# Fitting a nanobody to a helix and loop of EcaC

An alanine at the end of a helix marks the centre of this site on EcaC, from Kibdelosporangium sp. MJ126-NF4, and the starting nanobody's CDR loops converge on it.

Target sequence: MGMAARPIMQQPVDEKDHQRVREIVAEMDAALADLDATRFDARFTADAVFTTPAGQRFVGWEDITAYHQQALAAAPDGYRSHYTIDRLAFPTTDVAVVWVRQQVSLAEGTFSNVGTWVLIKKENTWWIHTIQNTGVK

Starting nanobody: QVQLVESGGGLVQSGDSLRLSCTASGRSISTLSLGWYRQAPGKRRELVADINSGGRTNYADSVKGRFTISRDNTKDTVYLQMNSLKPEDTAVYYCNAFSFRTYDNYWGKGTQVTVSS

Structure prediction before any mutation:
């Protein structure tokens, strides 16, 4: 039995906001190419939540960046990462949801994970509040 | 599942050496990135040294020139040789293994190192 009609949440958005969210994803991609955790974590909020493809959860920017600093310092030789945006939506004018695919290249092959990123605009600046990753089998 | 078991901790005097070992069971370590971390009471866990699958190493500034990380993939073991120990090296030392393929992150239970003055 249906309840009420299902709303469409997608809002018309300023092209500057659409472009800025895409730029944040590109900035993080470039940071990984340089193995630079400081730049990778630059856009997280202080209370952000990051969940790895293995289900490990880090709460707060300090824990997130400590994890990324440690992991990237020990990255295997030849590690490469590339993000692709599968979909970008704005359920409100101040909230963006990005569906991101990460392809990882290692000596033993290429592997993927997918992620849902929630970004929030505050005082005309876009911040990443949540990244939830899932491994692709 | 990977289990990591540290050994070699103990009480030593300033200037002494110790060698920590960490043996993995459940899978080969050959594709894992490995590390040693330490945590003193009231402090955050900090990196001491790591070694990637290809043997490239990194060290915290506070231990450079005194500590050496190494791995023996045939024994599934990572080592930390600690020379010229100081009281400020006193901590619980934890072994870590990380897979960039699966993002699995494994931790040992730790071994206590105490350096008396």
């Amino acid at each position: 039995m249906g309840m009420a009609a299902r709303p469409i949440m997608q809002q018309p958005v300023d092209e500057k906001d659409h472009q800025r969210v895409r730029e944040i994803v590109a900035e993080m991609d470039a940071a990984l190419a340089d193995l630079d955790a400081t730049r990778f974590d630059a856009r997280f909020t202080a209370d952000a939540v990051f969940t790895t493809p293995a289900g490990q959860r880090f709460v707060g920017w300090e824990d997130i960046t400590a994890y990324h600093q440690q992991a990237l310092a020990a990255a295997p030789d030849g590690y490469r990462s590339h993000y692709t945006i599968d979909r970008l939506a704005f359920p409100t004018t101040d909230v963006a949801v990005v569906w991101v695919r990460q392809q990882v290249s290692l000596a033993e092959g290429t592997f993927s994970n997918v992620g849902t990123w929630v970004l929030i605009k505050k005082e005309n600046t876009w911040w990443i509040h949540t990244i939830q990753n899932t491994g692709v089998k | 599942q990977v289990q990591l078991v540290e050994s070699g901790g103990g009480l030593v005097q300033s200037g002494d050496s110790l060698r920590l070992s960490c043996t993995a069971s459940g899978r080969s370590i050959s594709t894992l990135s490995l590390g040693w971390y330490r945590q003193a009471p009231g402090k955050r866990r900090e990196l001491v040294a790591d070694i990637n699958s290809g043997g490239r190493t990194n060290y915290a500034d506070s231990v450079k020139g005194r500590f050496t990380i190494s791995r023996d993939n045939t024994k599934d073991t990572v080592y930390l040789q600690m020379n010229s120990l100081k009281p400020e090296d006193t901590a619980v030392y934890y072994c870590n293994a990380f897979s960039f393929r699966t993002y699995d992150n494994y931790w040992g239970k730790g071994t206590q190192v105490t350096v008396s003055s």

Nothing here has been assayed: structures and effects on binding are all model predictions. Numbering runs sequentially along each chain, without an antibody scheme, and mutations are always in the binder.

## CDR2 and CDR3 around the helix

T31Y+G54K+R56Y is predicted to be very damaging. Binder Arg56 originally hydrogen-bonds to the backbone of target Ala73 and Ala75 and forms a salt bridge with Asp77, while the other two positions only graze EcaC. Losing arginine is a plausible cause, but the mutant has no reliable pose.

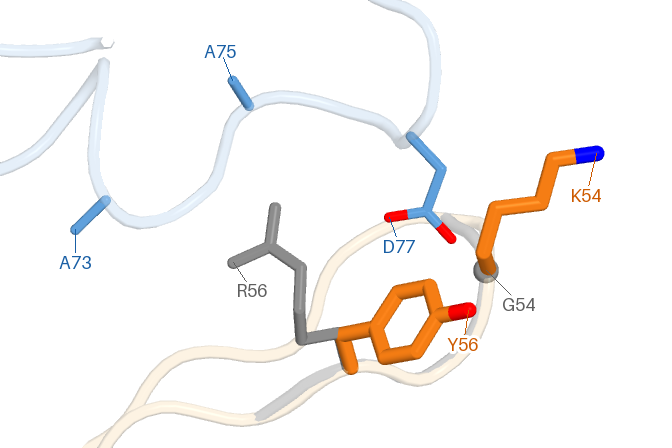
R56Y and G54K overlaid on the earlier pose near target Ala73, Ala75 and Asp77, with old side chains gray, new ones orange and target residues blue. Throughout, dashed lines are the polar contacts of just the one model drawn; the text counts only contacts that most of the models share.

D50E+F98E+Y103V is computed to be strongly unfavorable. The original residues rest against target Ala74, Tyr67/Ala71 and Pro53, respectively. A charge at 98 probably suits that nonpolar surface poorly, though the mutant cannot be placed with confidence.

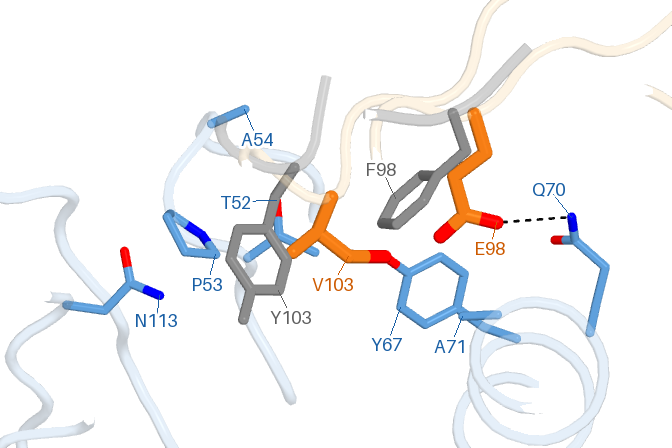
Y103V and F98E near target Pro53, Tyr67 and Ala71.

For R56I+N105R, the prediction is severely damaging, with no dependable pose. Isoleucine cannot reproduce Arg56's polar bonds, and binder Asn105's hydrogen bond to target Gln56 is also at risk.

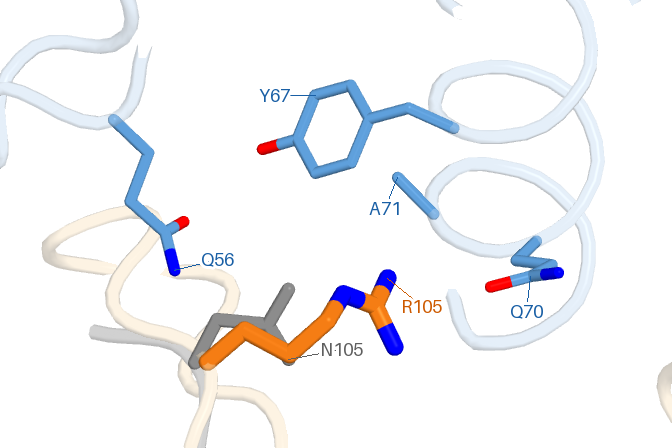
N105R beside target Gln56, Tyr67 and Gln70.

F98Y is computed to be favorable and becomes the best design so far. This CDR3 ring still lies against target Tyr67 and Ala71, and now hydrogen-bonds to Tyr67. The hydroxyl seems to add a polar anchor without sacrificing packing. Nearby, binder Asn96 gains a bond to target Gln70, while binder Tyr103 trades its bond to Gln102 for contact with Phe111.

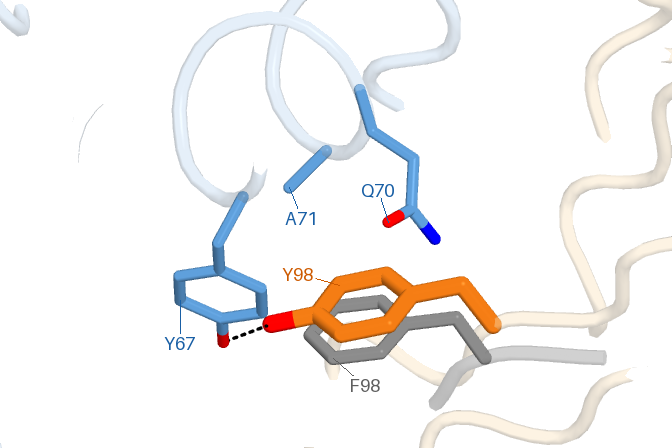
F98Y with target Tyr67, Gln70 and Ala71.

## The helix end and the following loop

N52T, added to F98Y, is computed to be unfavorable. In CDR2, Asn52 hydrogen-bonds to the target's Ala75 backbone and to Asp77, and leans on Pro76. Threonine only brushes target Ala73, probably lacking the amide's reach.

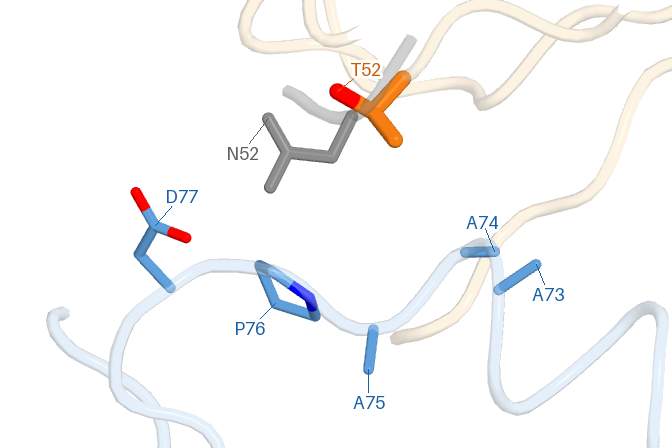
N52T beside target Ala73 through Asp77.

N52T+G54K is predicted to be damaging. The same asparagine contacts disappear, and Lys54 finds no stable partner despite the nearby negative charge of target Asp77.

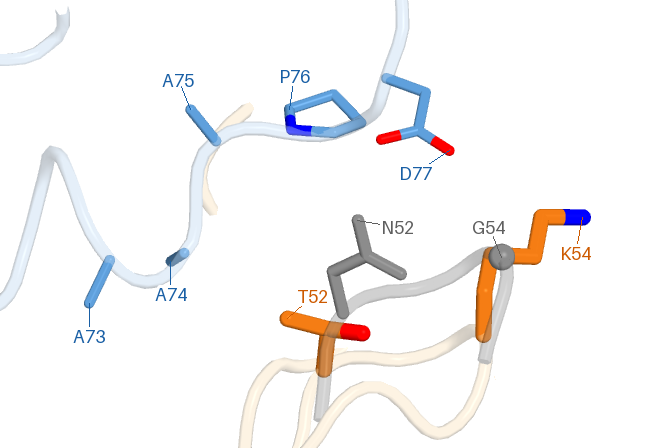
N52T and G54K beside target Ala73 through Asp77.

S33Y+S53W+R101W is computed to be highly unfavorable. Beforehand, binder Ser33 bonds to the backbone of target Ala74, Ser53 skims Pro76, and Arg101 lies across Leu106 and Phe111. Bulky aromatics may crowd this fit, but there is no trustworthy pose to check.

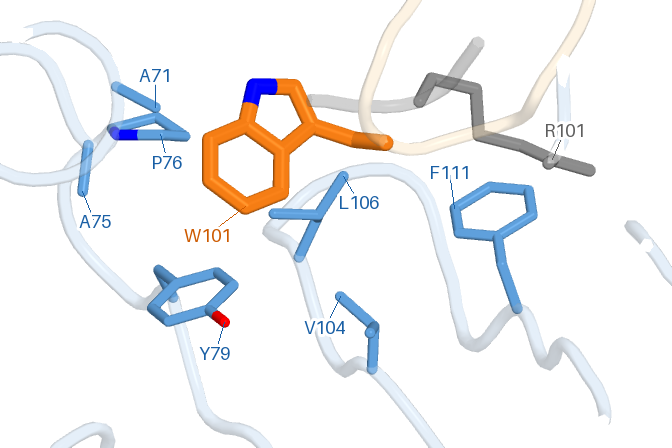
R101W near target Tyr79, Leu106 and Phe111.

S33A+N58R is predicted to be advantageous, and both mutations join F98Y in the best design so far. Each gives up a hydrogen bond to the target backbone: Ala33 in CDR1 keeps its packing against target Ala74, and Arg58 in CDR2 settles against Ala73. Binder Tyr98 also extends its contact to target Gln70 and Ala74. Snug packing on the alanines may outweigh the lost bonds, though neither mutation is tested alone.

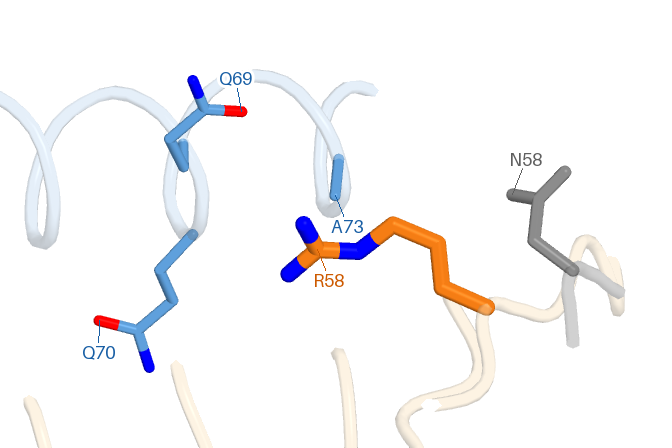
N58R with target Gln69, Gln70 and Ala73.

R58T is computed to be unfavorable. Threonine scarcely reaches target Ala73, and binder Tyr98 loses contact with target Gln70 and Ala74. Arginine's long side chain may help seat the helix.

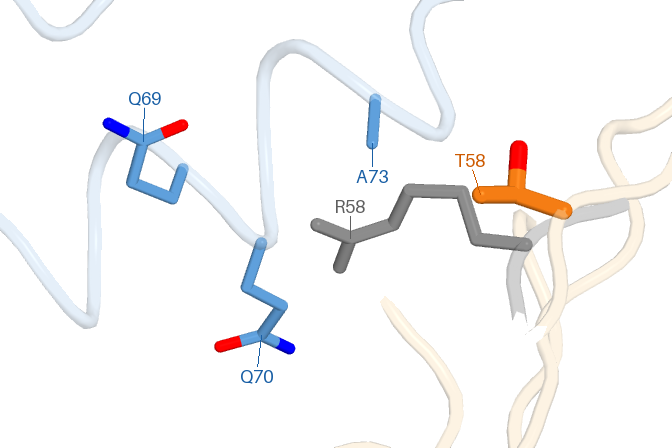
R58T with target Gln69, Gln70 and Ala73.

## The helix face and its flanks

N96S+F100Y is predicted to be very damaging. Ser96 drops the hydrogen bond to target Gln70. Tyr100 retains phenylalanine's packing and adds bonds to the backbone of target Ala71, Ala74 and Ala75, yet binder Ala33 and Tyr98 lose helix contacts. The new bonds apparently fail to compensate, and either mutation could be responsible.

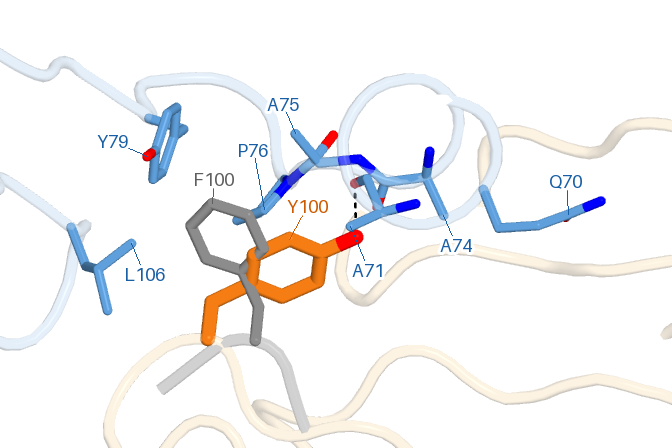
F100Y among target Ala71, Ala74, Ala75, Pro76 and Tyr79.

With R58Q, the computed effect is strongly unfavorable. Like threonine, glutamine hardly meets target Ala73, and Tyr98's packing shrinks. Binder Asn105 also loses a hydrogen bond it now makes to target Gln70, which may explain the larger penalty.

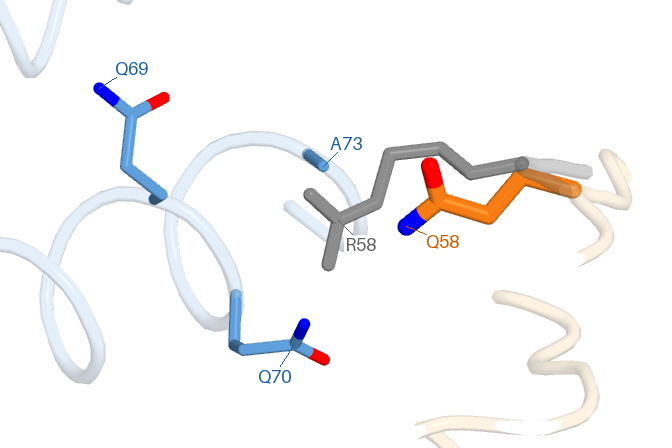
R58Q with target Gln69, Gln70 and Ala73.

A33S+Y98F+N105Q is predicted to be severely damaging. Ser33 recovers its backbone bond to target Ala74, but Phe98 cannot hydrogen-bond to Tyr67, and binder positions 96 and 105 both release Gln70. This suggests that the polar contacts along the helix matter more than the serine's bond.

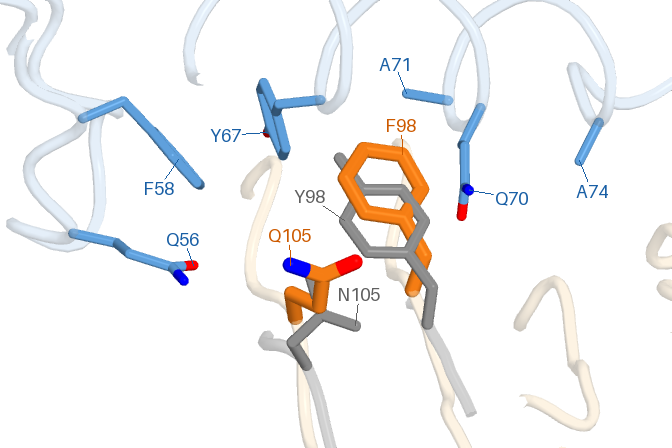
Y98F and N105Q near target Gln56, Tyr67 and Gln70.

Y98F+N105T is computed to be highly unfavorable. Phe98 retains only packing against target Tyr67, and Thr105 gives up the Gln70 bond, merely grazing Gln56. The same polar network appears to suffer with position 33 unmutated.

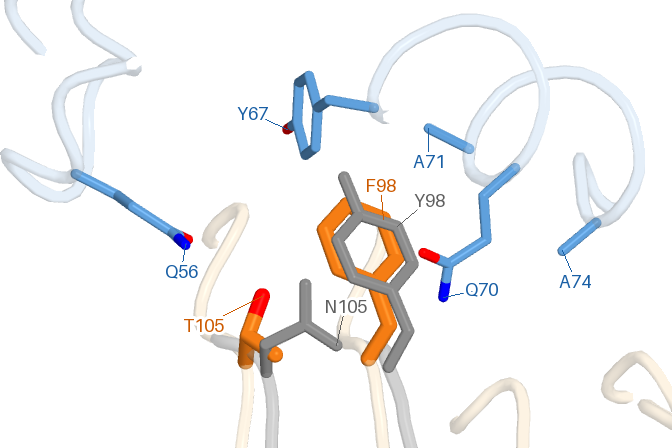
Y98F and N105T near target Gln56, Tyr67 and Gln70.

## The Pro76 loop and the neighboring strands

R56G+Y103F is predicted to be very damaging. Glycine removes the salt bridge to target Asp77 and the backbone bonds beside it. Phe103 stays against target Pro53 but loses Phe111 and the hydrogen bond that Tyr103 now makes to Asn113. Both losses could contribute.

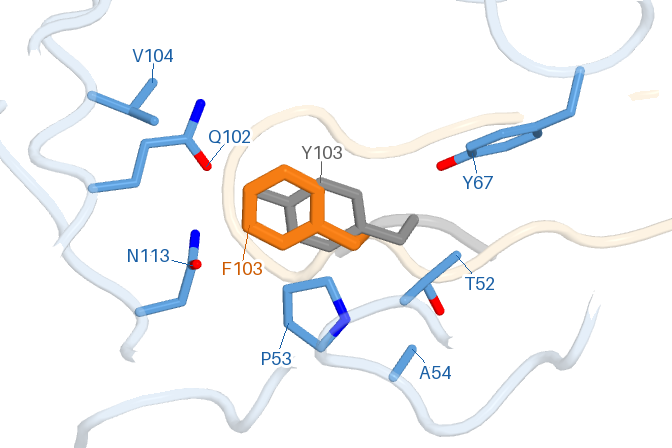
Y103F near target Pro53, Gln102 and Asn113.

G54E+T57I+F100V is computed to be favorable, and all three mutations enter the best design so far. Where glycine has no lasting contact, Glu54 lies against target Pro76 and Asp77 and bonds to the Asp77 backbone, despite bringing two negative charges close. Position 57 stays off the target. Val100 keeps target Ala74, Pro76 and Tyr79 while relinquishing Ala71, Ala75 and Leu106. The added loop contacts may drive the gain, but the individual effects cannot be separated.

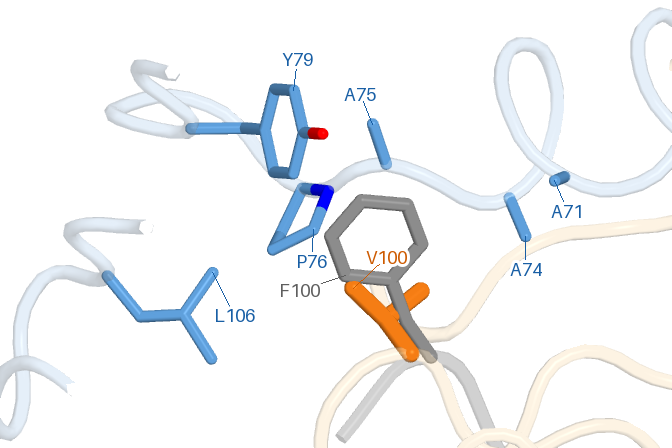
F100V among target Ala74, Pro76, Tyr79 and Leu106.

N52V is predicted to be severely damaging. Valine preserves packing on target Ala74, but its side chain cannot bond to the Ala75 backbone. Binder Glu54 also loses its backbone bond and its contact with target Pro76. Together with the threonine result, this suggests that the amide positions CDR2 on the loop.

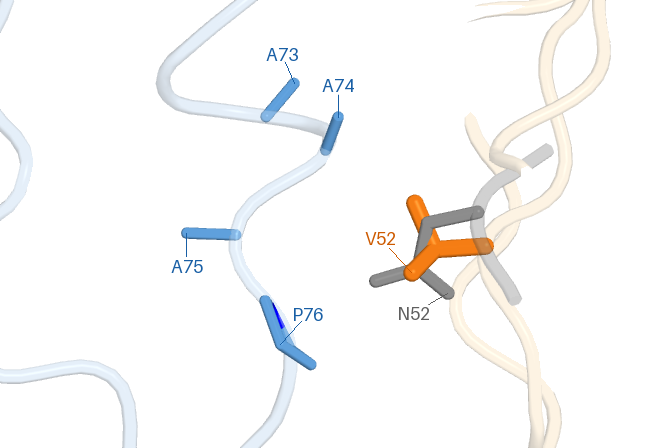
N52V beside target Ala73 through Pro76.

Y98W is computed to be strongly unfavorable. Tryptophan leaves target Tyr67 and Gln70 and reaches toward Ala75, Pro76 and Tyr79 as the nanobody adopts a different pose. The larger ring probably cannot match tyrosine's combination of fit and hydrogen bonding.

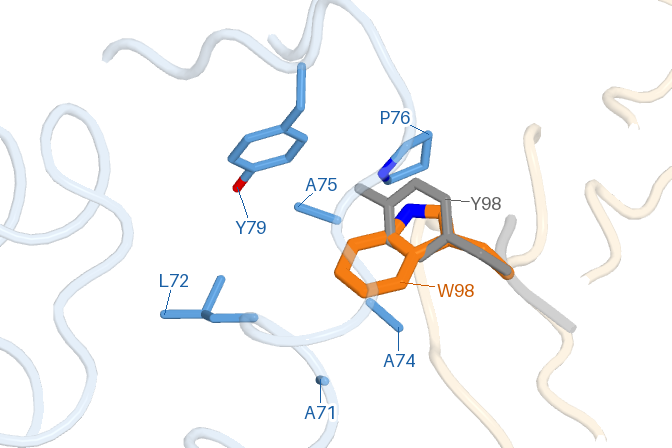
Y98W, with the old binder overlaid on the new pose, near target Ala71, Ala74, Pro76 and Tyr79.

S53V+Y103R is predicted to be damaging. Position 53 only skims target Pro76 either way, whereas Arg103 keeps Pro53 but loses Phe111 and Asn113. The missing tyrosine is the likelier cause, as its flat ring and hydroxyl suit this mixed nonpolar and polar patch.

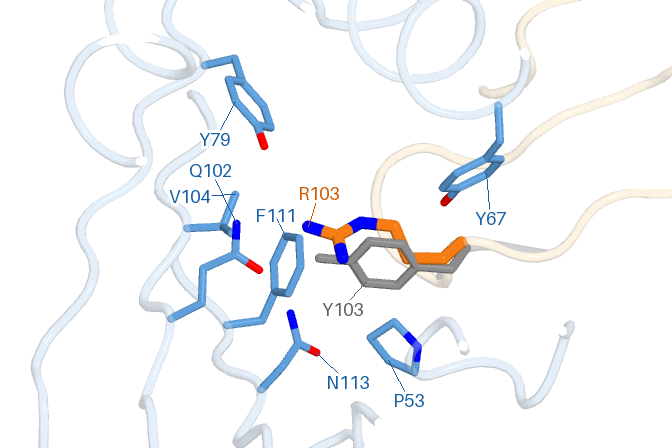
Y103R near target Pro53, Phe111 and Asn113.

## The whole interface

The best design overall carries S33A+G54E+T57I+N58R+F98Y+F100V. It is computed to be far more favorable than the start, with a confidently modelled interface.

Final nanobody: QVQLVESGGGLVQSGDSLRLSCTASGRSISTLALGWYRQAPGKRRELVADINSEGRIRYADSVKGRFTISRDNTKDTVYLQMNSLKPEDTAVYYCNAYSVRTYDNYWGKGTQVTVSS

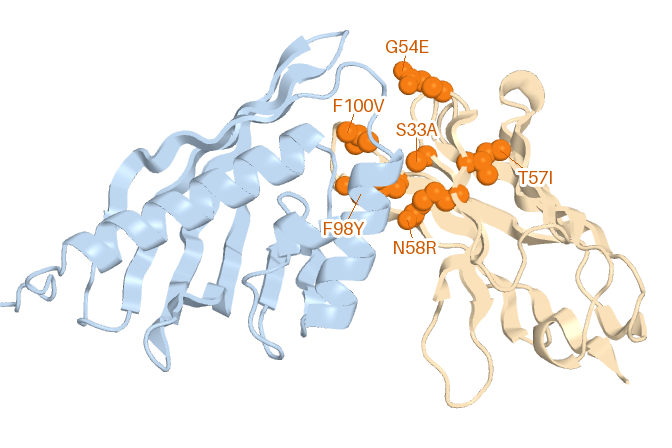
The final complex, with EcaC pale blue, the nanobody pale orange and side chains that differ from the start as orange spheres.

Along EcaC's helix, the predictions favor tyrosine at binder position 98, both packing and bonding to target Tyr67, with asparagines at 96 and 105 engaging target Gln70. Against the helix's alanines, they favor a small residue at binder position 33 and a long arginine at 58.

At the loop, they favor binder Asn52 and Arg56 for bonding to the target backbone, with the arginine also pairing with Asp77. Binder Glu54 and Val100 fit around target Pro76, although their support comes only from a combined mutant. Toward the strands, binder Tyr103 supplies a ring for target Pro53 and Phe111 and a hydrogen bond for Asn113.

The predictions argue against shortening either CDR2 arginine, putting branched residues at 52, or replacing Tyr98 with a larger ring. Combined mutants also caution against stripping the hydroxyl from Tyr98 or Tyr103 and against adding several bulky aromatics at once.